# Editing a minibinder against a PatA-like N-terminal domain protein

The target is a PatA-like N-terminal domain-containing protein from Acidobacteriota, possibly a single domain of it: MALAVFKTVARPHQAVGGGFDSHALPELFWRERARMAVVGEQTSRHIYVGELAETPLPEMLATIHRYRVPGVLEAEVGDAIKRVFIYDGDIIFATSTNRAESLGDMLLAAGRITHEQYRASSLLLLENPHKRHGQVLVEMGILTEAELRVVVLEQVQRIVWGLFGVNEGKVTFTLGEYRTDETYKLRIPTPRAVLHGCKTVPDARRLVGRLGSKSTVFQRVPTPEHLRGLELEAQEEQLLSLVDGRKTFYELCEQGPFAPGLNARVLYAFHCLGLIQKAKEQAGIKVQVSSS

The starting design is a 91-residue minibinder: SLEEELLETAEKVIEEGYTLYEIQDVLVEIVIEYLSDYDTRSERLEAFLKKNEVLSEAASRLSGSGSDDGTIEFSWRTFEDWLERLFDEFD

Folding the sequences together gives this model.
């Protein structure tokens, strides 16, 4: 699959119109990323198809982390394709065909490079289609290697957290081990990404509504093995400490250390990660009681 | 071997007139039965990753034409079910 895509793109014709064509640059970047993905990264092809309207992204990520499975999540967002690369259950890279999320366009929009630098580097990239835009910027002396690593991390984070706002559409997960460019040494702990993404998504109503009604009661789950290294922020810890098997969802939102809506978002993330569970759903069956 | 058992079972179920959808459920249970014998999480996960080749072969035989490039799709719910049944004991 990836090899066939690589061969198809290997002989593109680029019409040289006379003006700068912003569409050509993402394609060159895409070819470079695809080339990296093909080289010895894929060991098997297990494809699982989800619907974001049925299983939201935070819940998918929590499952991936809980079981420490490797692979690539791929989503079509409008006319863009976004991919999130997973190793040992944690996020190690992400890509997007959205031109606004390209490295060059992000740097230009942020005022970190000039229009002249953008054009000069883009021309060099066209002449050297096997190179990455960030690589060209470093070779030109416009960025240091350290600055490039920071910007690449910012790009990955933008792509990942932007996906939390996608409420419907097909997502595929291709199970298997991948190699990425270890130069960047990226690792975003997936539990932190779930917490951050839920806290910052523009509209969380659908997500928090999955917790149940205002009268739903939660209890703490003793820290699961897969979460032993998770460091919560002070207010997140305070909110978790309020979950006692007696307080309702409404009471937790009202009494928690954040604003009520933000408490709801954090509770949803806790539930996705398995730090809390519903108590009232198990009221007709004796629920294991030991910790509250 | 697991590969041989999966293929033999798939062929037998196809001869009995089951659809691809119906055979997926049978393959799910066979995968769980055989993979549960692996003692460590690492061994079980490795075997789980390799099962795709066998399932792709079975899917090709079911369609009579090899409807895809040897890739078989499962729902996310199936994935969750597999993960829970095979790996929850290691948590």
């Amino acid at each position: 699959m990836a090899l066939a895509v690589f061969k198809t793109v290997a002989r593109p014709h680029q019409a040289v119109g006379g003006g700068f064509d912003s569409h050509a640059l993402p394609e060159l970047f895409w070819r470079e990323r695809a080339r990296m993905a093909v080289v010895g990264e894929q060991t098997s092809r297990h494809i699982y198809v989800g619907e974001l309207a049925e299983t939201p992204l935070p819940e998918m990520l929590a499952t991936i982390h809980r079981y420490r499975v490797p692979g690539v999540l791929e989503a079509e967002v409008g006319d863009a394709i976004k991919r999130v690369f997973i190793y040992d259950g944690d996020i190690i890279f992400a890509t997007s065909t959205n031109r606004a999320e390209s490295l060059g366009d992000m740097l230009l929009a942020a005022g970190r490079i000039t229009h002249e630098q953008y054009r000069a580097s883009s021309l060099l990239l066209l002449e050297n289609p096997h190179k990455r835009h960030g690589q060209v910027l470093v070779e030109m002396g416009i960025l240091t290697e350290a600055e490039l690593r920071v910007v690449v991390l910012e790009q990955v984070q933008r792509i990942v957290w932007g996906l939390f706002g996608v409420n419907e559409g097909k997502v595929t997960f291709t199970l298997g081990e991948y190699r990425t460019d270890e130069t960047y040494k990226l690792r975003i702990p997936t539990p932190r990404a779930v917490l951050h993404g839920c806290k910052t998504v523009p509209d969380a109503r659908r997500l928090v509504g999955r917790l149940g009604s205002k009268s739903t009661v939660f209890q703490r789950v003793p820290t699961p093995e897969h979460l032993r290294g998770l460091e919560l922020e002070a207010q997140e810890e305070q909110l978790l400490s309020l979950v006692d098997g007696r307080k309702t969802f409404y009471e937790l939102c009202e009494q928690g250390p954040f604003a009520p809506g933000l408490n709801a978002r954090v509770l949803y993330a806790f539930h996705c990660l398995g730090l809390i569970q519903k108590a009232k759903e198990q009221a007709g069956i004796k629920v294991q009681v030991s910790s509250s | 071997s697991l590969e041989e058992e999966l293929l033999e079972t798939a062929e037998k179920v196809i001869e009995e007139g089951y659809t691809l959808y119906e055979i997926q459920d049978v393959l799910v249970e066979i995968v769980i039965e055989y993979l549960s014998d692996y003692d460590t999480r690492s061994e079980r996960l490795e075997a789980f990753l390799k099962k795709n080749e066998v399932l792709s072969e079975a899917a090709s035989r079911l369609s009579g034409s090899g409807s895809d490039d040897g890739t078989i799709e499962f729902s996310w719910r199936t994935f969750e079910d597999w993960l829970e049944r095979l790996f929850d004991e290691f948590d």

The site on the target includes a strand edge at I47, Y48 and V49, with R45 and H46 in the preceding loop. It extends over hydrophobic V69, F173 and L175 to a helical surface bearing M60, T63, I64, R66 and Y67. The starting binder pairs a short strand with that edge and lays its third and fourth helices against the site. All structures and outcomes here are computed rather than measured, and real binding may differ.

Every edit is in the binder. Each mutant is built from, and compared with, the working design, meaning the best so far.

1. What do N52W, E84W and F87L do together? N52, in the third helix, rests on target H46 and hydrogen bonds to it through the backbone. In the fourth helix, E84 grazes target Y67 and F87 packs against it. The edits are predicted to destabilize the complex severely and are dropped. No reliable pose emerges, so crowding by the tryptophans or poorer cover of Y67 can only be suspected.

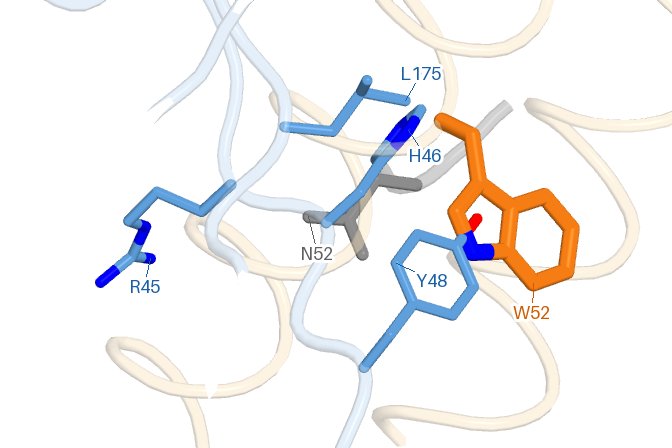
N52W, with the old side chain gray, the new one orange, and target R45, H46, Y48 and L175 blue. Here and below, any dashes link polar atoms that lie close in one sampled model; a bond that most other predictions lack is treated as absent in the text.

2. How does a mutant with L49N, F79M and E80H fare? L49, in the third helix, touches target L175. In the fourth, F79 sits against target Y48, V69, F173 and L175, while E80 brushes target T55 and T63. The mutant is inferior by the score and is set aside. In a shifted pose, H80 meets T63, but N49 has no lasting partner, M79 keeps only Y48 and F173, and binder R41 loses its hydrogen bond to the target's Y67 backbone. Reduced hydrophobic packing around L175 is a plausible cause.

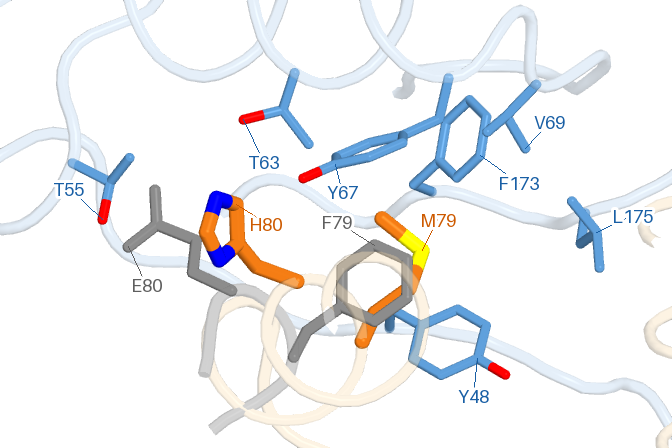
F79M and E80H beside target Y48, T63, V69, F173 and L175.

3. What follows from S67V and W82F? Loop residue S67 has no steady contact, and W82, in the fourth helix, lies against target Y48. The predicted effect is positive, and this becomes the working design. F82 still meets Y48, V67 stays uninvolved, and the pose adjusts, parting binder T71 from target I47. A smaller ring seems sufficient at 82, though the contacts do not explain the gain.

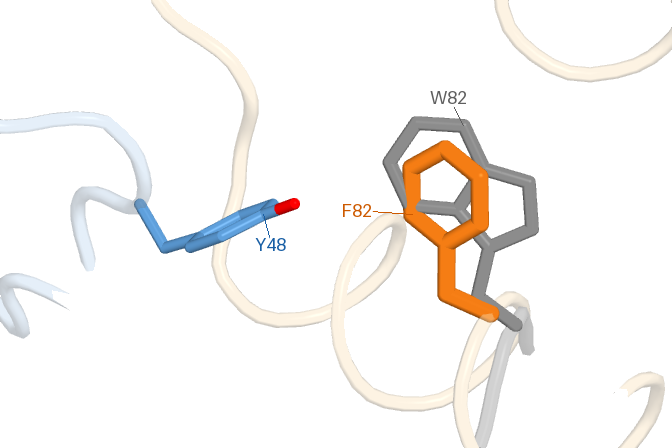
W82F beside target Y48.

4. What happens with W76F and D88N? W76, in the fourth helix, bonds backbone to backbone with target V49 and nestles among target T55, M60, T63, I64 and F173. Loop residue D88 forms a salt bridge with target R66 and both touches and hydrogen bonds to target Y67. The pair is predicted to weaken binding greatly and is discarded. As the binder shifts, F76 reaches target Y48 but loses I64, F173 and the V49 bond, and N88 merely rests on Y67. Phenylalanine may be too small for this pocket, though the lost polar contacts could also matter.

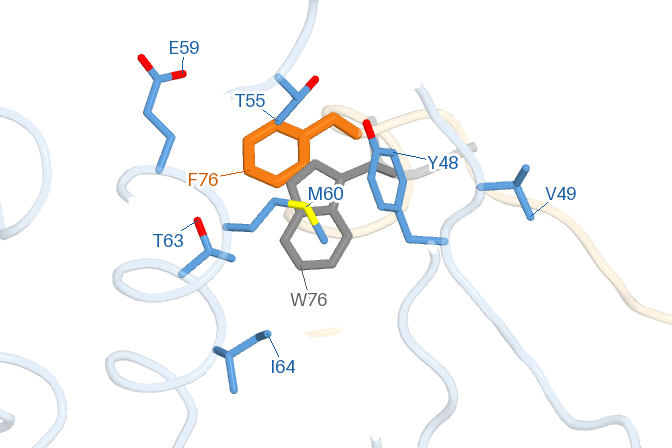
W76F among target Y48, V49, T55, M60, T63 and I64.

5. Where do G70V, E73T and E80K lead? G70 is a loop residue without a steady partner, and E80 skims target T55 and T63. E73, on the binder's strand, touches target V49 and forms a salt bridge with target K170. This mutant is expected to be a much weaker binder, so the working design stays. T73 keeps V49 without the salt bridge, V70 finds no partner, and K80 only grazes target T63 and Y67. The pose moves, taking binder L49 off target P70 and L175. Losing the charge pair with K170 probably contributes.

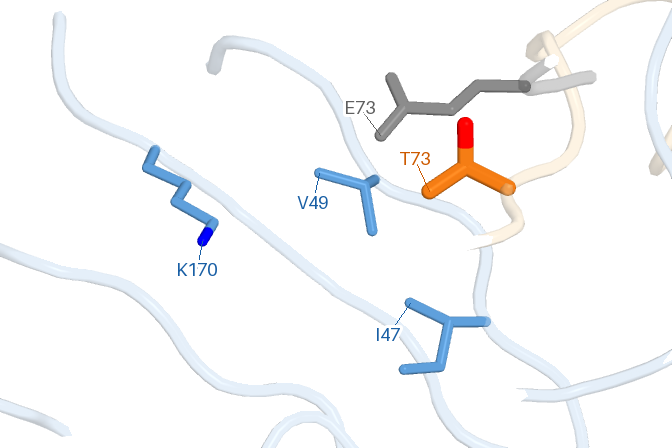
E73T with target I47, V49 and K170.

6. What is the effect of L49E, N52L and D91P? L49 lies on target P70 and L175, N52 touches target Y48 and L175 and hydrogen bonds to Y48, and terminal D91 pairs with target R66. The predicted effect is strongly negative, and none is kept. In the shifted complex, E49 retains L175 and hydrogen bonds to target S44, H46 and Y48, L52 rests on H46, and P91 is disengaged. The new bonds may not repay the cost of removing water from a charge beside a hydrophobic patch.

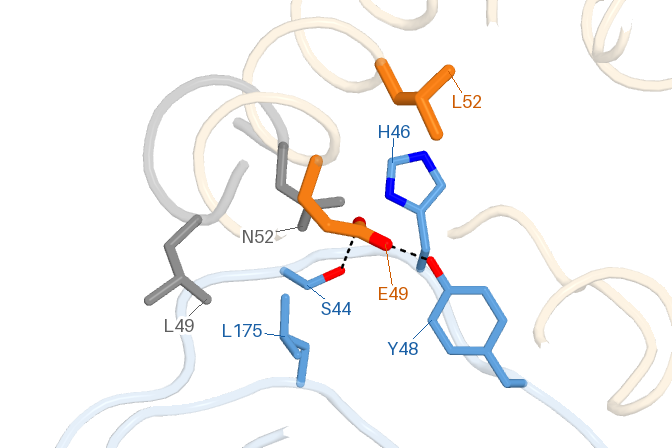
L49E and N52L near target S44, H46, Y48 and L175.

7. How does the complex respond to L55V, F74R and D88V? L55, in the third helix, brushes target Y48. Strand residue F74 makes backbone hydrogen bonds with target I47 and V49 and packs against I47 and Y48, while D88 holds target R66 and Y67. The mutant is far inferior by the score and is abandoned. It has no dependable pose, but arginine plausibly suits the nonpolar surroundings of position 74 poorly.

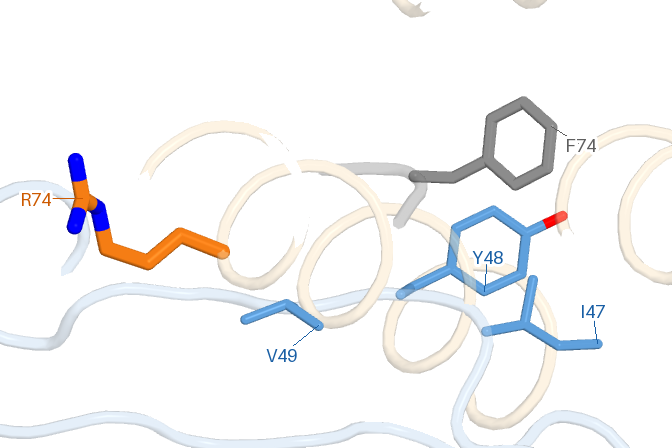
F74R alongside target I47, Y48 and V49.

8. What comes of L83V and F87L? Both original residues press on target Y67 from the fourth helix. These edits are predicted to destabilize the complex greatly and are left behind. The binder cannot be placed with confidence. Both replacements are smaller and may cover the tyrosine less well, and valine is also less favorable in a helix.

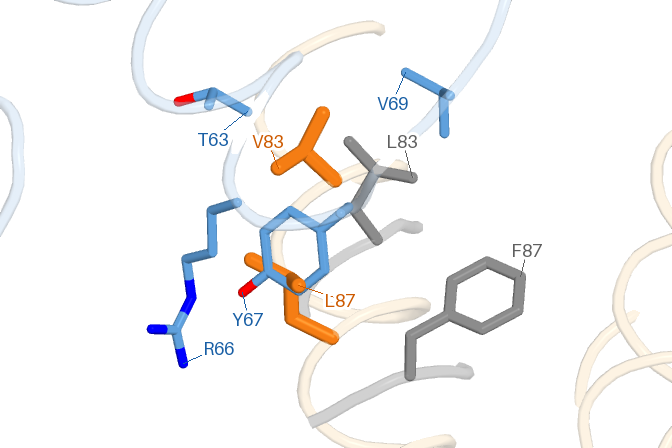
L83V and F87L with target T63, R66, Y67 and V69.

9. What about W76F, F79M and F82R, all in the fourth helix? W76 fills the pocket by target M60 and I64, F79 spans target Y48, V69, F173 and L175, and F82 touches Y48. A much weaker binder is expected, and the working design stands. No trustworthy pose shows the new contacts. Shrinking the pocket residue while adding a charge near Y48 may undermine the hydrophobic center of the interface.

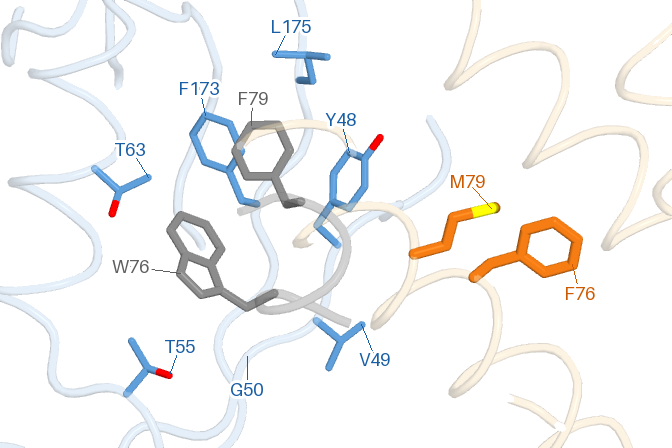
W76F and F79M amid target Y48, V49, T55, T63, F173 and L175.

10. How do S60Y, W76M and F79S play out? S60, in the third helix, hydrogen bonds to target R45, while W76 and F79 cover the hydrophobic surface around target F173. The combination is predicted to weaken binding sharply and is not retained. Its placement is uncertain, but methionine and a small polar serine probably cannot replace both aromatic rings at once.

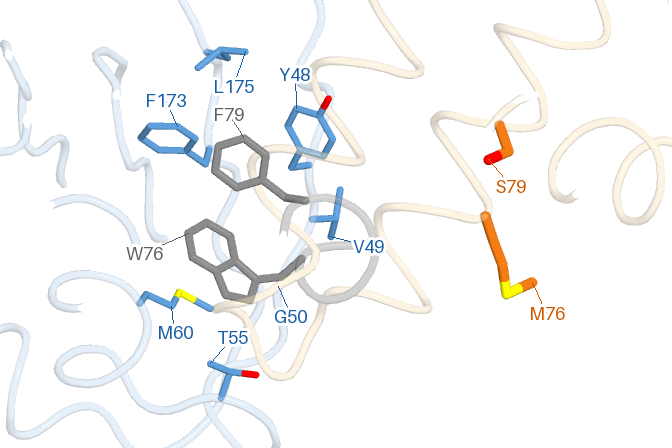
W76M and F79S with target Y48, V49, T55, M60, F173 and L175.

11. What results from L45Y, L83Y and F87M? L45, in the third helix, lightly touches target R68 and V69, and L83 and F87 lean on target Y67. By the score the mutant is far inferior, and it goes no further. With no credible pose, one can only suggest that the bulkier, more polar tyrosines fit badly or that methionine replaces the ring at 87 poorly.

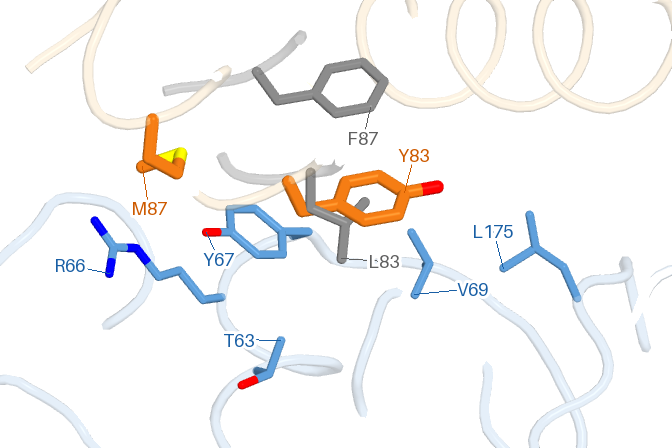
L83Y and F87M near target T63, R66, Y67, V69 and L175.

12. What do S56G, S60A and R61P do in the third helix? S56 rests on target R45 and I47, S60 hydrogen bonds to R45, and R61 has no regular partner. The predicted effect is heavily negative, so the edits are dropped. The binder adopts a different pose in which none of the new residues holds the target. Glycine and proline both tend to disrupt helices, which may explain the rearrangement.

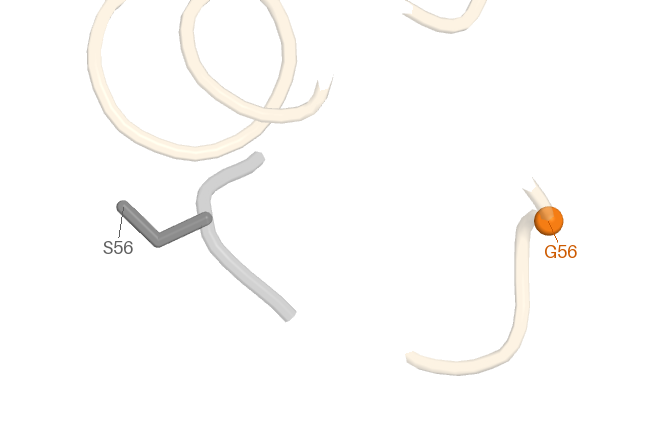
A close view of S56G in the binder.

13. How does a mutant carrying F74W and E84N compare? F74 pairs with the backbone of target I47 and V49 and lies against I47 and Y48, while E84 grazes target Y67. It is expected to be a weaker binder and is not adopted. W74 keeps the backbone bonds and Y48 but stops packing against I47, and N84 still grazes Y67. Binder F82 and D88 lose their packing on Y48 and Y67, respectively. The larger ring may be what nudges the pose.

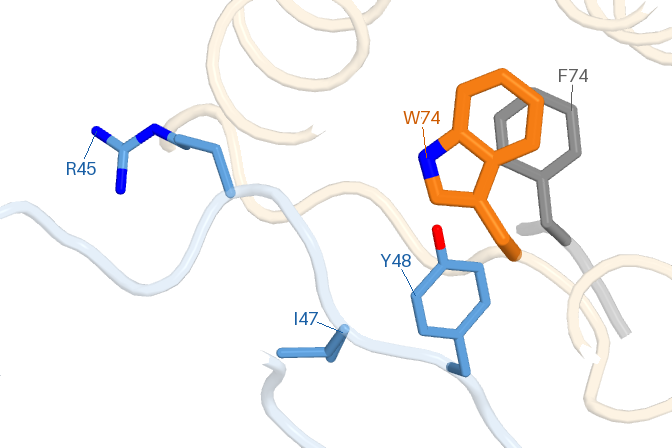
F74W beside target R45, I47 and Y48.

14. What changes with F74I, R77K and F79M? F74 sits along target I47, Y48 and V49. In the fourth helix, R77 has no steady contact and F79 meets target Y48, V69, F173 and L175. The edits are predicted to stabilize the complex, and all enter the working design. I74 preserves the backbone bonds, and both I74 and M79 pack against Y48. With the pose shifted, binder L45 settles on target R68 and V69, and binder R41 switches its hydrogen bond from the backbone of target Y67 to that of R66. Binder F82 leaves Y48, and D88 loses its salt bridge. Isoleucine's preference for strands and the new L45 packing may outweigh these losses, although no single edit can be credited.

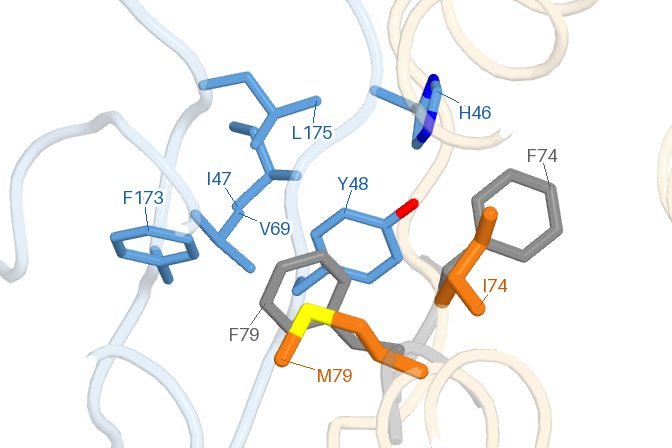
F74I and F79M among target H46, I47, Y48, V69, F173 and L175.

15. What do R41Y and M79V bring? R41, in the third helix, hydrogen bonds to the backbone of target R66, and M79 touches target Y48. They are predicted to weaken binding greatly and are not carried forward. No pose is reliable. Tyrosine may fail to reproduce arginine's bond, and short, branched valine may neither reach Y48 nor suit the helix.

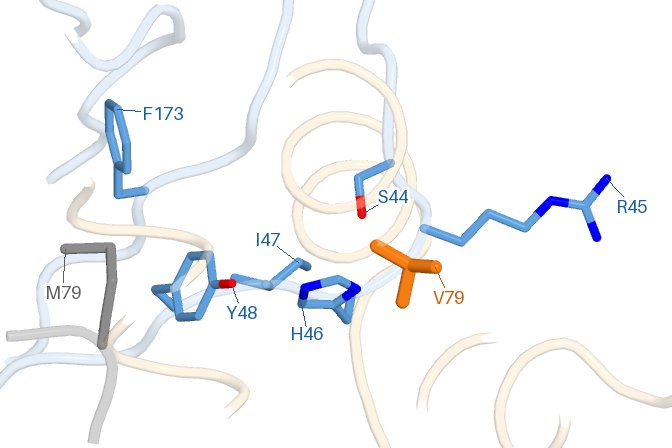
M79V with target H46, I47, Y48 and F173.

The best design overall is mutant 14, which carries S67V, F74I, R77K, F79M and W82F. It is superior to the start by the score, and its interface is confidently predicted.

Its sequence is: SLEEELLETAEKVIEEGYTLYEIQDVLVEIVIEYLSDYDTRSERLEAFLKKNEVLSEAASRLSGSGVDDGTIEISWKTMEDFLERLFDEFD

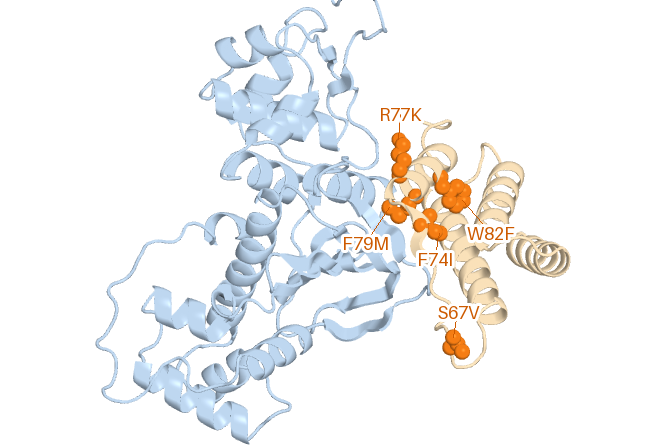
The final complex, with the target pale blue, the binder pale orange and the side chains that differ from the start as orange spheres.

What does this target want from a binder? Every mutant combines edits, so preferences at single positions are inferences. The predictions favor a binder strand at 72 to 74 that pairs with the backbone of target I47 and V49, with an acidic residue at 73 facing target K170 and a hydrophobic one such as isoleucine at 74. They favor tryptophan at 76 in the pocket by target M60, I64 and F173, methionine or phenylalanine at 79 against target Y48, and binder L83 and F87 over target Y67, supported by a hydrogen bond from binder D88. In the third helix, they favor hydrophobic side chains at 45, 48 and 49 alongside hydrogen bonding from R41, N52 and S56.

The predictions argue against shrinking the side chains at 76, 83 or 87, placing short ones at 79, introducing charge at 49, 74 or 82, and putting glycine or proline into the third helix.